# Side-chain swaps in a nanobody directed at FliT

The target is the bacterial flagellar protein FliT.

Target sequence: MWMKDNQVDNKNPLYLLEIYRNVLILSENLVSLAQSGEWESLISRETEYVLAVENLTALTQEYEQEQPITDDFVQLLHQIIENERVTKEHLQNHLNFLSKEIKQLDQQKVLNNSYGQFDQPDAPRVIKPLE

Starting nanobody, numbered sequentially along the chain: QVQLVESGGGLVQAGGSLRLSCAASGFTYPPFDVRWYRQAPGKEREWVAAIVLAIDETYYADSVKGRFTISRDNAKNTVYLQMNSLKPEDTAVYYCNVITFTPSGRMLKYWGQGTQVTVSA

Co-folded model of the target and the binder:
Amino acid sequence: MWMKDNQVDNKNPLYLLEIYRNVLILSENLVSLAQSGEWESLISRETEYVLAVENLTALTQEYEQEQPITDDFVQLLHQIIENERVTKEHLQNHLNFLSKEIKQLDQQKVLNNSYGQFDQPDAPRVIKPLE
Amino acid sequence: QVQLVESGGGLVQAGGSLRLSCAASGFTYPPFDVRWYRQAPGKEREWVAAIVLAIDETYYADSVKGRFTISRDNAKNTVYLQMNSLKPEDTAVYYCNVITFTPSGRMLKYWGQGTQVTVSA
């Protein structure tokens, strides 16, 4: 009840816009970590990113109860989703490279599951790219 | 050539159902956001429902929540609006609106010509 009374005006477009920009910054950081090969840092930031996306989704749904999101929000959402796609692409390329190196160095199937967290359906469970 | 074709409108009695379709073809860039709007005579166009295709999230105006459902069929490049428990105040021309993005991130918007829905008392 206390958060409902006076903490946040969910119908303020400036506040919602700040939430979108914050998620965009977080997604840009993920791209940077993926591009530089900082996989441990990327994994450690997963929880913060997922929580921020869940918050963005909930606030967006509350906002749209009375009006559609504007073009500014759609633009930011598109950029966020593109950053997620780029991050996943870099991770997938890295996993493919590791898989090929493991096959060439060892005839036995010895897979280390170090990166399975981002390949699981629940790692980016709120936003799923559609084909 | 980009084409948006709405269909499924018509005359129905109050309490009845209709399913509108928005079939999209000729898009160079895949649709990102699809919305339904409606306009009754003498009134401003109003938003009804939206689906963000990339994340499969749906949104509804308060006046239609629980009665209308937006969905998609990617194989047919078609978005549907299932309208149940129709009321005379739902009478309007219904428009499909599609948003895409170029590779450089520029937003492009497309509108259909509309389909008439008439709900008799």

All structures here are predicted, and every statement about binding is inferred from them rather than measured.

## CDR3 beside target Asp71

The first candidate, Met107Lys in the binder's CDR3, is predicted to destabilize the complex severely. Met107 rests against target Asp71, Val74 and Gln75, whereas the lysine variant has no reliable placement on FliT. Lysine might seem a natural partner for Asp71, but its charge probably suits the surface around Val74 less well than methionine does. The starting design remains the incumbent, the best design so far.

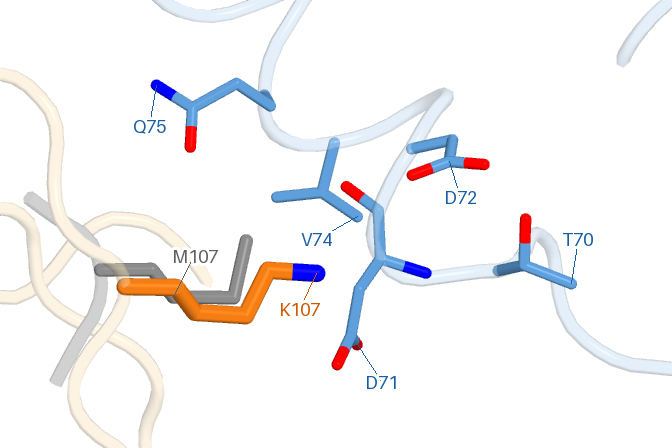
Met107Lys laid onto the earlier pose, with the old side chain in gray, the new in orange, and target Thr70, Asp71, Asp72, Val74 and Gln75 in blue. Each close-up shows one of several predicted models, with close polar atoms joined by dashes; only those that persist from model to model count as bonds in the text.

Predicted engagement of FliT by the Lys109Asp variant wanes sharply. Binder Lys109, also in CDR3, forms a salt bridge with target Asp71. The variant finds no convincing pose, plausibly because two acids now face each other, and it is dropped.

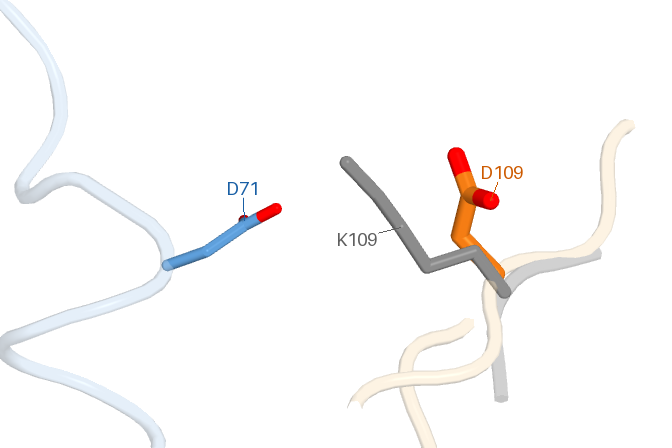
Lys109Asp laid onto the earlier pose, beside target Asp71.

## The binder's loops along the Val74 to Ile81 helix

Predicted binding by the Asp33Asn variant far surpasses that of the incumbent. In the binder's CDR1, Asp33 only grazes target Val74, while Asn33 packs against it, suggesting that a neutral side chain is easier to bury there.

The wider interface also shifts. Binder Arg35 gains a salt bridge to target Asp71, and binder Tyr59 reaches target Ile69. Binder Ala54 eases away from target Ile81, while binder Asp62 loses both its backbone hydrogen bond with target Gln65 and its proximity to the like-charged target Glu66. Asp33Asn is carried forward.

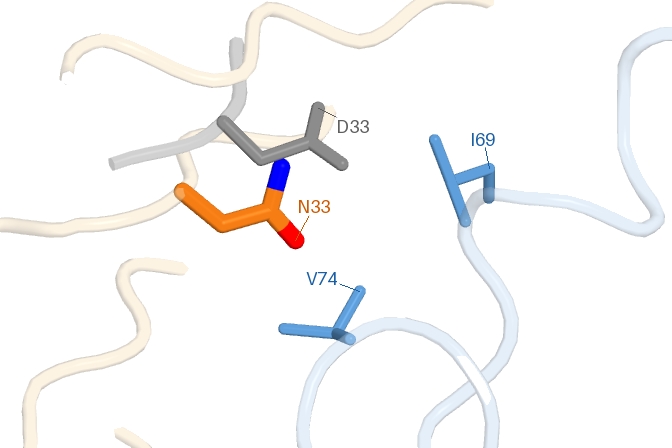
Asp33Asn with target Ile69 and Val74.

For Phe32Tyr/Asn33Lys/Met107Ser, the computed verdict on binding is much worse. In the incumbent, Phe32 of CDR1 lies across target Val74, Leu77, His78 and Ile81, and binder Asn33 and Met107 also meet Val74. The swaps bring a hydroxyl, a charge and a shorter polar side chain to this largely nonpolar patch. No dependable pose emerges, and the candidate is rejected without any one swap being singled out.

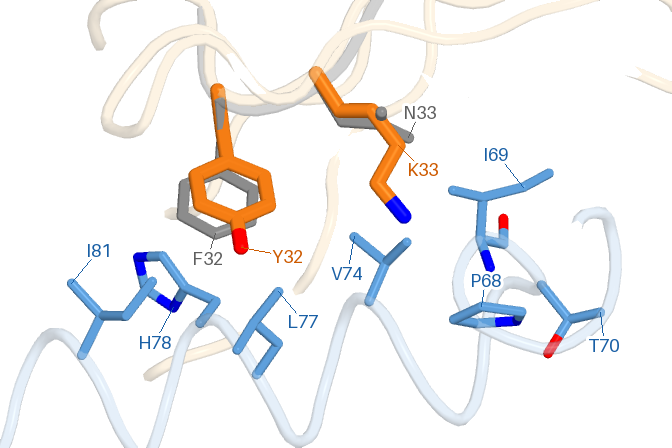
Phe32Tyr/Asn33Lys laid onto the earlier pose, near target Ile69, Val74, Leu77, His78 and Ile81.

Met107Gln is expected to destabilize the complex greatly. Glutamine roughly matches the length of the methionine that covers target Asp71, Val74 and Gln75, yet the variant cannot be placed with confidence. Together with the lysine result, this suggests that the position needs nonpolar character as well as reach. Met107 stays.

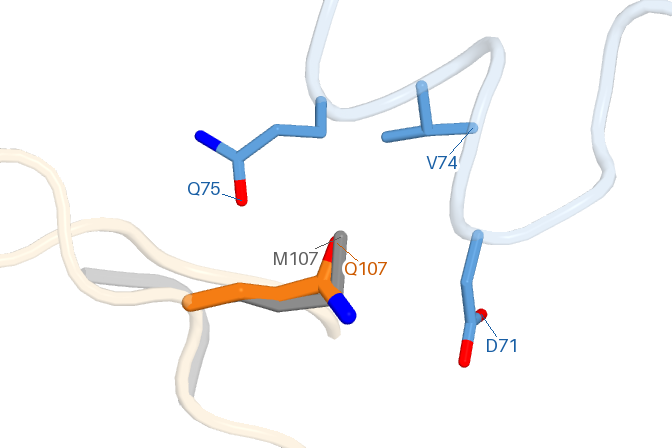
Met107Gln laid onto the earlier pose, with target Asp71, Val74 and Gln75.

With Ala54Pro, in the binder's CDR2, modelled engagement falls steeply. Alanine brushes target Ile81, whereas proline keeps no consistent contact with FliT. So small a loss does not explain so large a decline, though proline's constraint on the backbone may contribute. The incumbent stands.

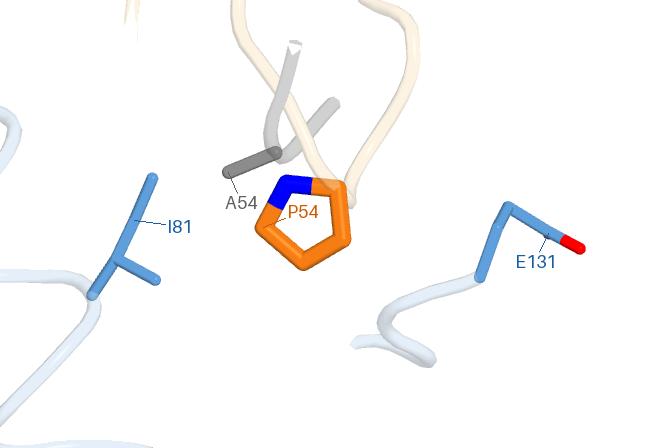
Ala54Pro with target Ile81 and Glu131.

Predicted binding by Phe32Leu/Asn33Gln/Gly105Tyr trails far behind that of the incumbent. The candidate removes the aromatic ring lying on the target helix and lengthens the amide beside target Val74. It also adds bulk at CDR3 position 105, whose backbone hydrogen-bonds to target Gln75 in the incumbent. Its pose is uncertain, the effects cannot be separated, and none of the swaps is kept.

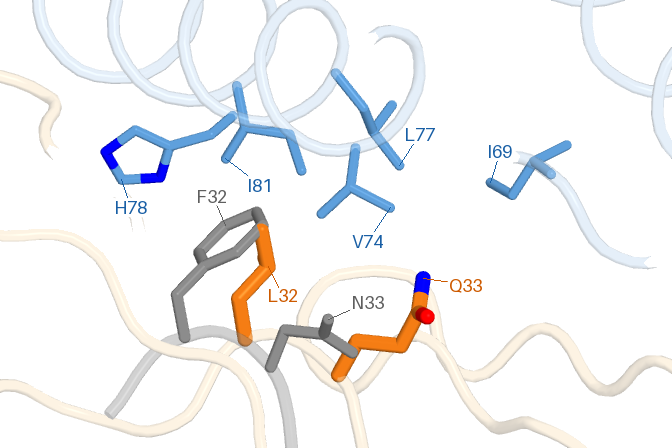
Phe32Leu/Asn33Gln with target Ile69, Val74, Leu77, His78 and Ile81.

## The contacts around target Asp71

When Met107Lys is made in the Asn33 incumbent, computed binding worsens greatly. Methionine's packing against target Asp71, Val74 and Gln75 again gives way to an unreliable pose. The improvement in CDR1 apparently cannot offset a charge here, and the swap is discarded.

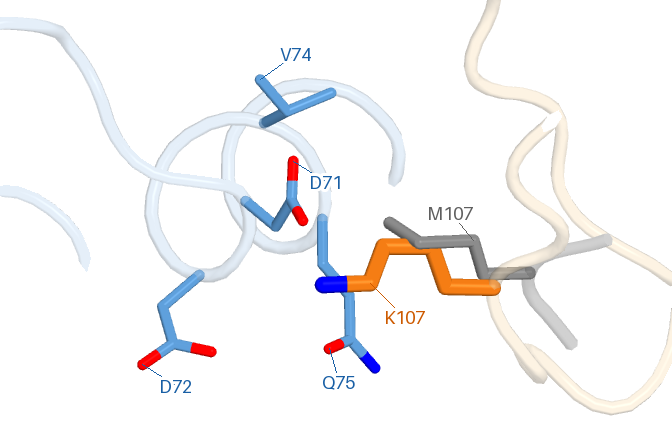
Met107Lys with target Asp71, Asp72, Val74 and Gln75.

Lys109Asn strongly destabilizes the modelled complex. The binder's lysine both lies against target Asp71 and pairs with its charge, and the asparagine variant has no credible binding arrangement. Since a neutral residue fares badly just as an acidic one does, losing lysine's charge and reach seems sufficient, even without repulsion. Lys109 is retained.

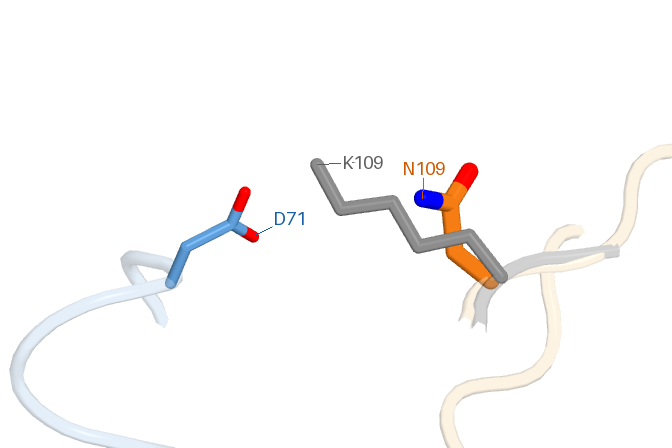
Lys109Asn laid onto the earlier pose, beside target Asp71.

## From target Glu64 across to Glu82

Predicted engagement by the Tyr59Asp variant wanes. In the incumbent, this CDR2 tyrosine leans on the target loop at Pro68 and Ile69. Aspartate instead sits against target Glu64, bringing like charges together, and binder Arg35 loses its hydrogen bond to the backbone of target Ile69. Repulsion is a likely contributor, and the incumbent is unchanged.

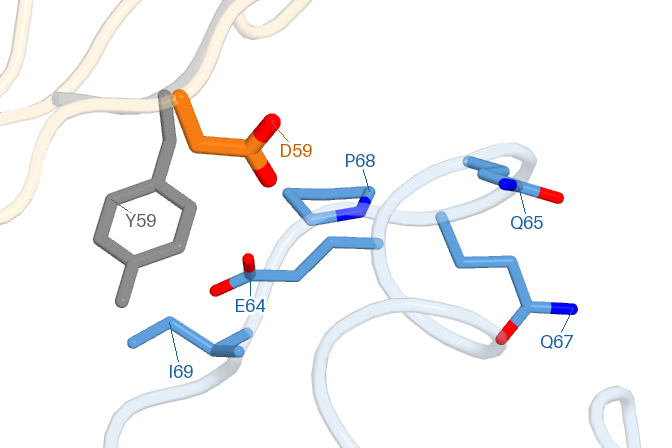
Tyr59Asp with target Glu64, Gln65, Gln67, Pro68 and Ile69.

The predicted verdict on Phe32Leu/Thr58Ser/Lys109Asn is far weaker binding. Binder Thr58, in CDR2, has no lasting target contact, but the other swaps remove the ring on the helix and the salt bridge to target Asp71. The candidate lacks a trustworthy pose and is set aside. Lys109Asn alone is already very damaging, so little can be concluded about its companions.

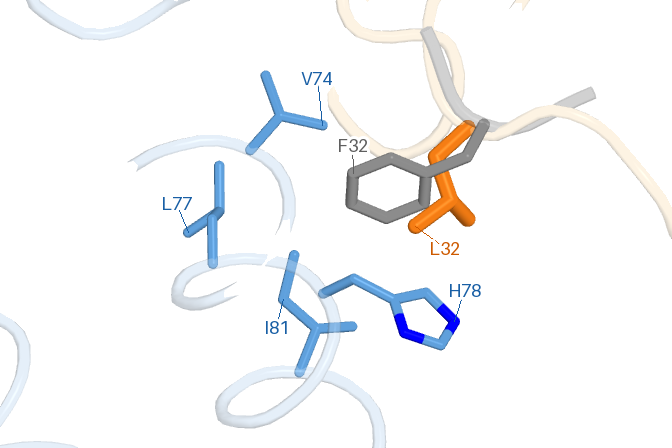
Phe32Leu laid onto the earlier pose, with target Val74, Leu77, His78 and Ile81.

Gly105His leaves the predicted stability of the complex about unchanged. Histidine preserves glycine's backbone hydrogen bond to target Gln75 and adds packing against target Gln79 and Glu82. These polar residues may be about as well served by water, which would explain why touching them brings no clear gain. The incumbent keeps Gly105.

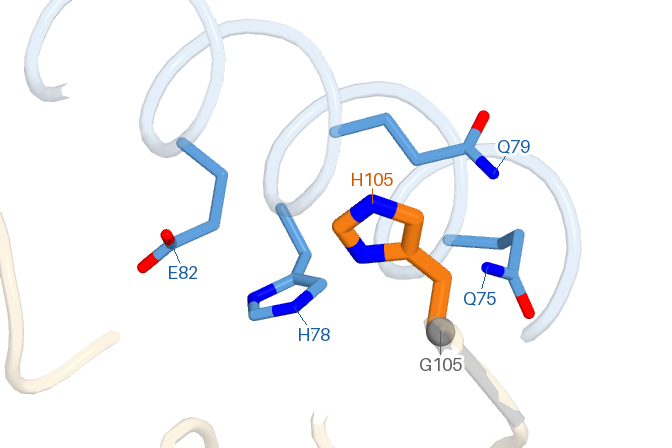
Gly105His with target Gln75, His78, Gln79 and Glu82.

Modelled engagement by Asn33Met/Tyr59Ser/Gly105Asn intensifies. Binder Met33 keeps asparagine's contact with target Val74 and extends to Ile69, a reasonable match of nonpolar side chains. Binder Ser59 gives up tyrosine's packing on target Pro68 and Ile69 and only skims Glu64, while binder Asn105 maintains the backbone bond to target Gln75. Binder Arg35 loses its hydrogen bond to target Ile69, so that loss need not be decisive. The gain belongs to the swaps jointly, and all three enter the incumbent.

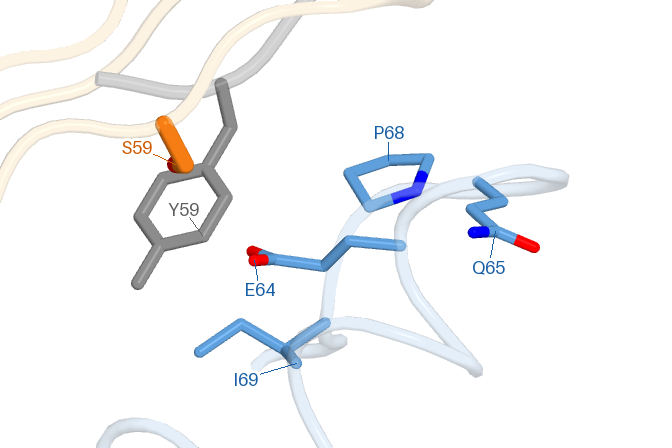
Tyr59Ser with target Glu64, Gln65, Pro68 and Ile69.

## CDR2 between target Ile81 and Glu64

With Ala54Pro made in this background, predicted binding surpasses that of the incumbent. Proline now settles against target Ile81, which alanine scarcely reaches. Binder Arg35 recovers its hydrogen bond to the target Ile69 backbone, and framework Trp47 gains contact with target Gln67. The same swap is strongly unfavorable in the earlier background, so the changes at binder positions 33, 59 and 105 presumably seat the loop where a rigid ring fits. Pro54 is carried forward.

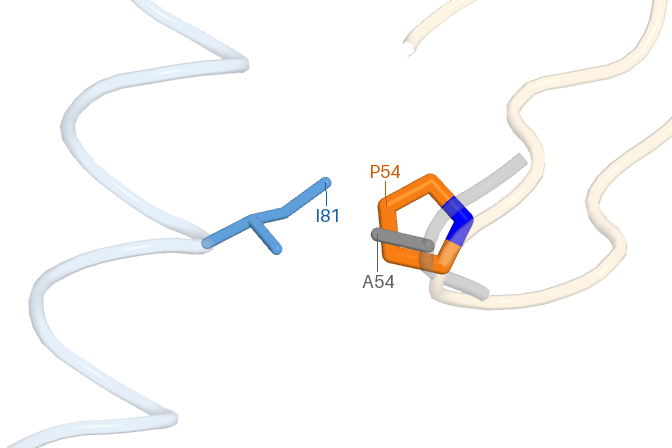
Ala54Pro beside target Ile81.

For the reversion Ser59Tyr, computed binding worsens. In the incumbent, Ser59 now hydrogen-bonds to target Glu64. Tyrosine trades that bond for packing against target Thr60 and Gln61, and binder Trp47 loses its contact with target Gln67. In this background a small, neutral hydrogen-bond donor appears to fit better than a large ring, and Ser59 stays.

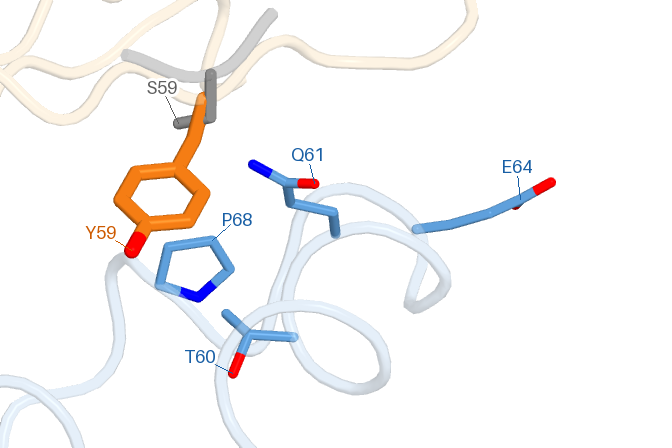
Ser59Tyr with target Thr60, Gln61, Glu64 and Pro68.

## The interface as a whole

The best design overall carries Asp33Met/Ala54Pro/Tyr59Ser/Gly105Asn. Its interface is modelled with confidence, and it is predicted to bind far better than the starting nanobody.

Final sequence: QVQLVESGGGLVQAGGSLRLSCAASGFTYPPFMVRWYRQAPGKEREWVAAIVLPIDETSYADSVKGRFTISRDNAKNTVYLQMNSLKPEDTAVYYCNVITFTPSNRMLKYWGQGTQVTVSA

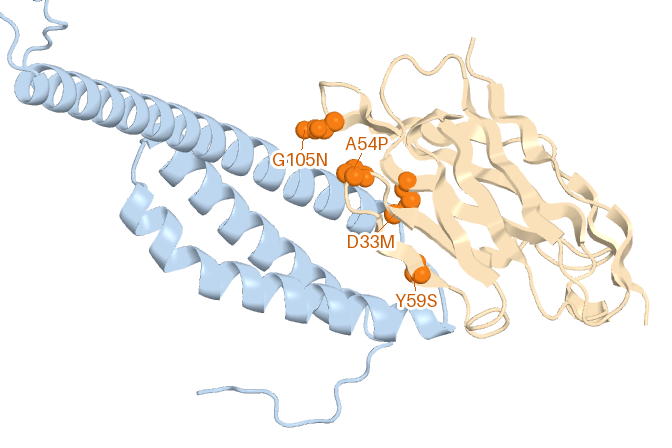
The final complex, with FliT in pale blue, the binder in pale orange and the side chains that differ from the start as orange spheres.

The predictions favor a binder that covers the FliT helix at Val74, Gln75, Leu77, His78 and Ile81 with nonpolar side chains. Binder Phe32 and Phe101 supply aromatic rings, joined by Met33, Val52, Pro54, Ile55, Ile99 and Met107, although most of these are never varied alone. Position 107 does best with methionine, and position 33 with an uncharged residue such as asparagine or methionine. Proline at 54 helps only in the background where it reaches target Ile81.

Around this patch, the predictions favor a long, positive side chain at binder position 109 for target Asp71 and a small hydrogen-bond donor at 59 for target Glu64. Binder Arg35 and Trp47 hold the target loop from Gln67 to Ile69. Binder position 105 bonds through its backbone and accommodates glycine, histidine or asparagine. The changes to avoid are a polar or charged residue at 107, loss of the lysine at 109, and an acid at either 33 or 59.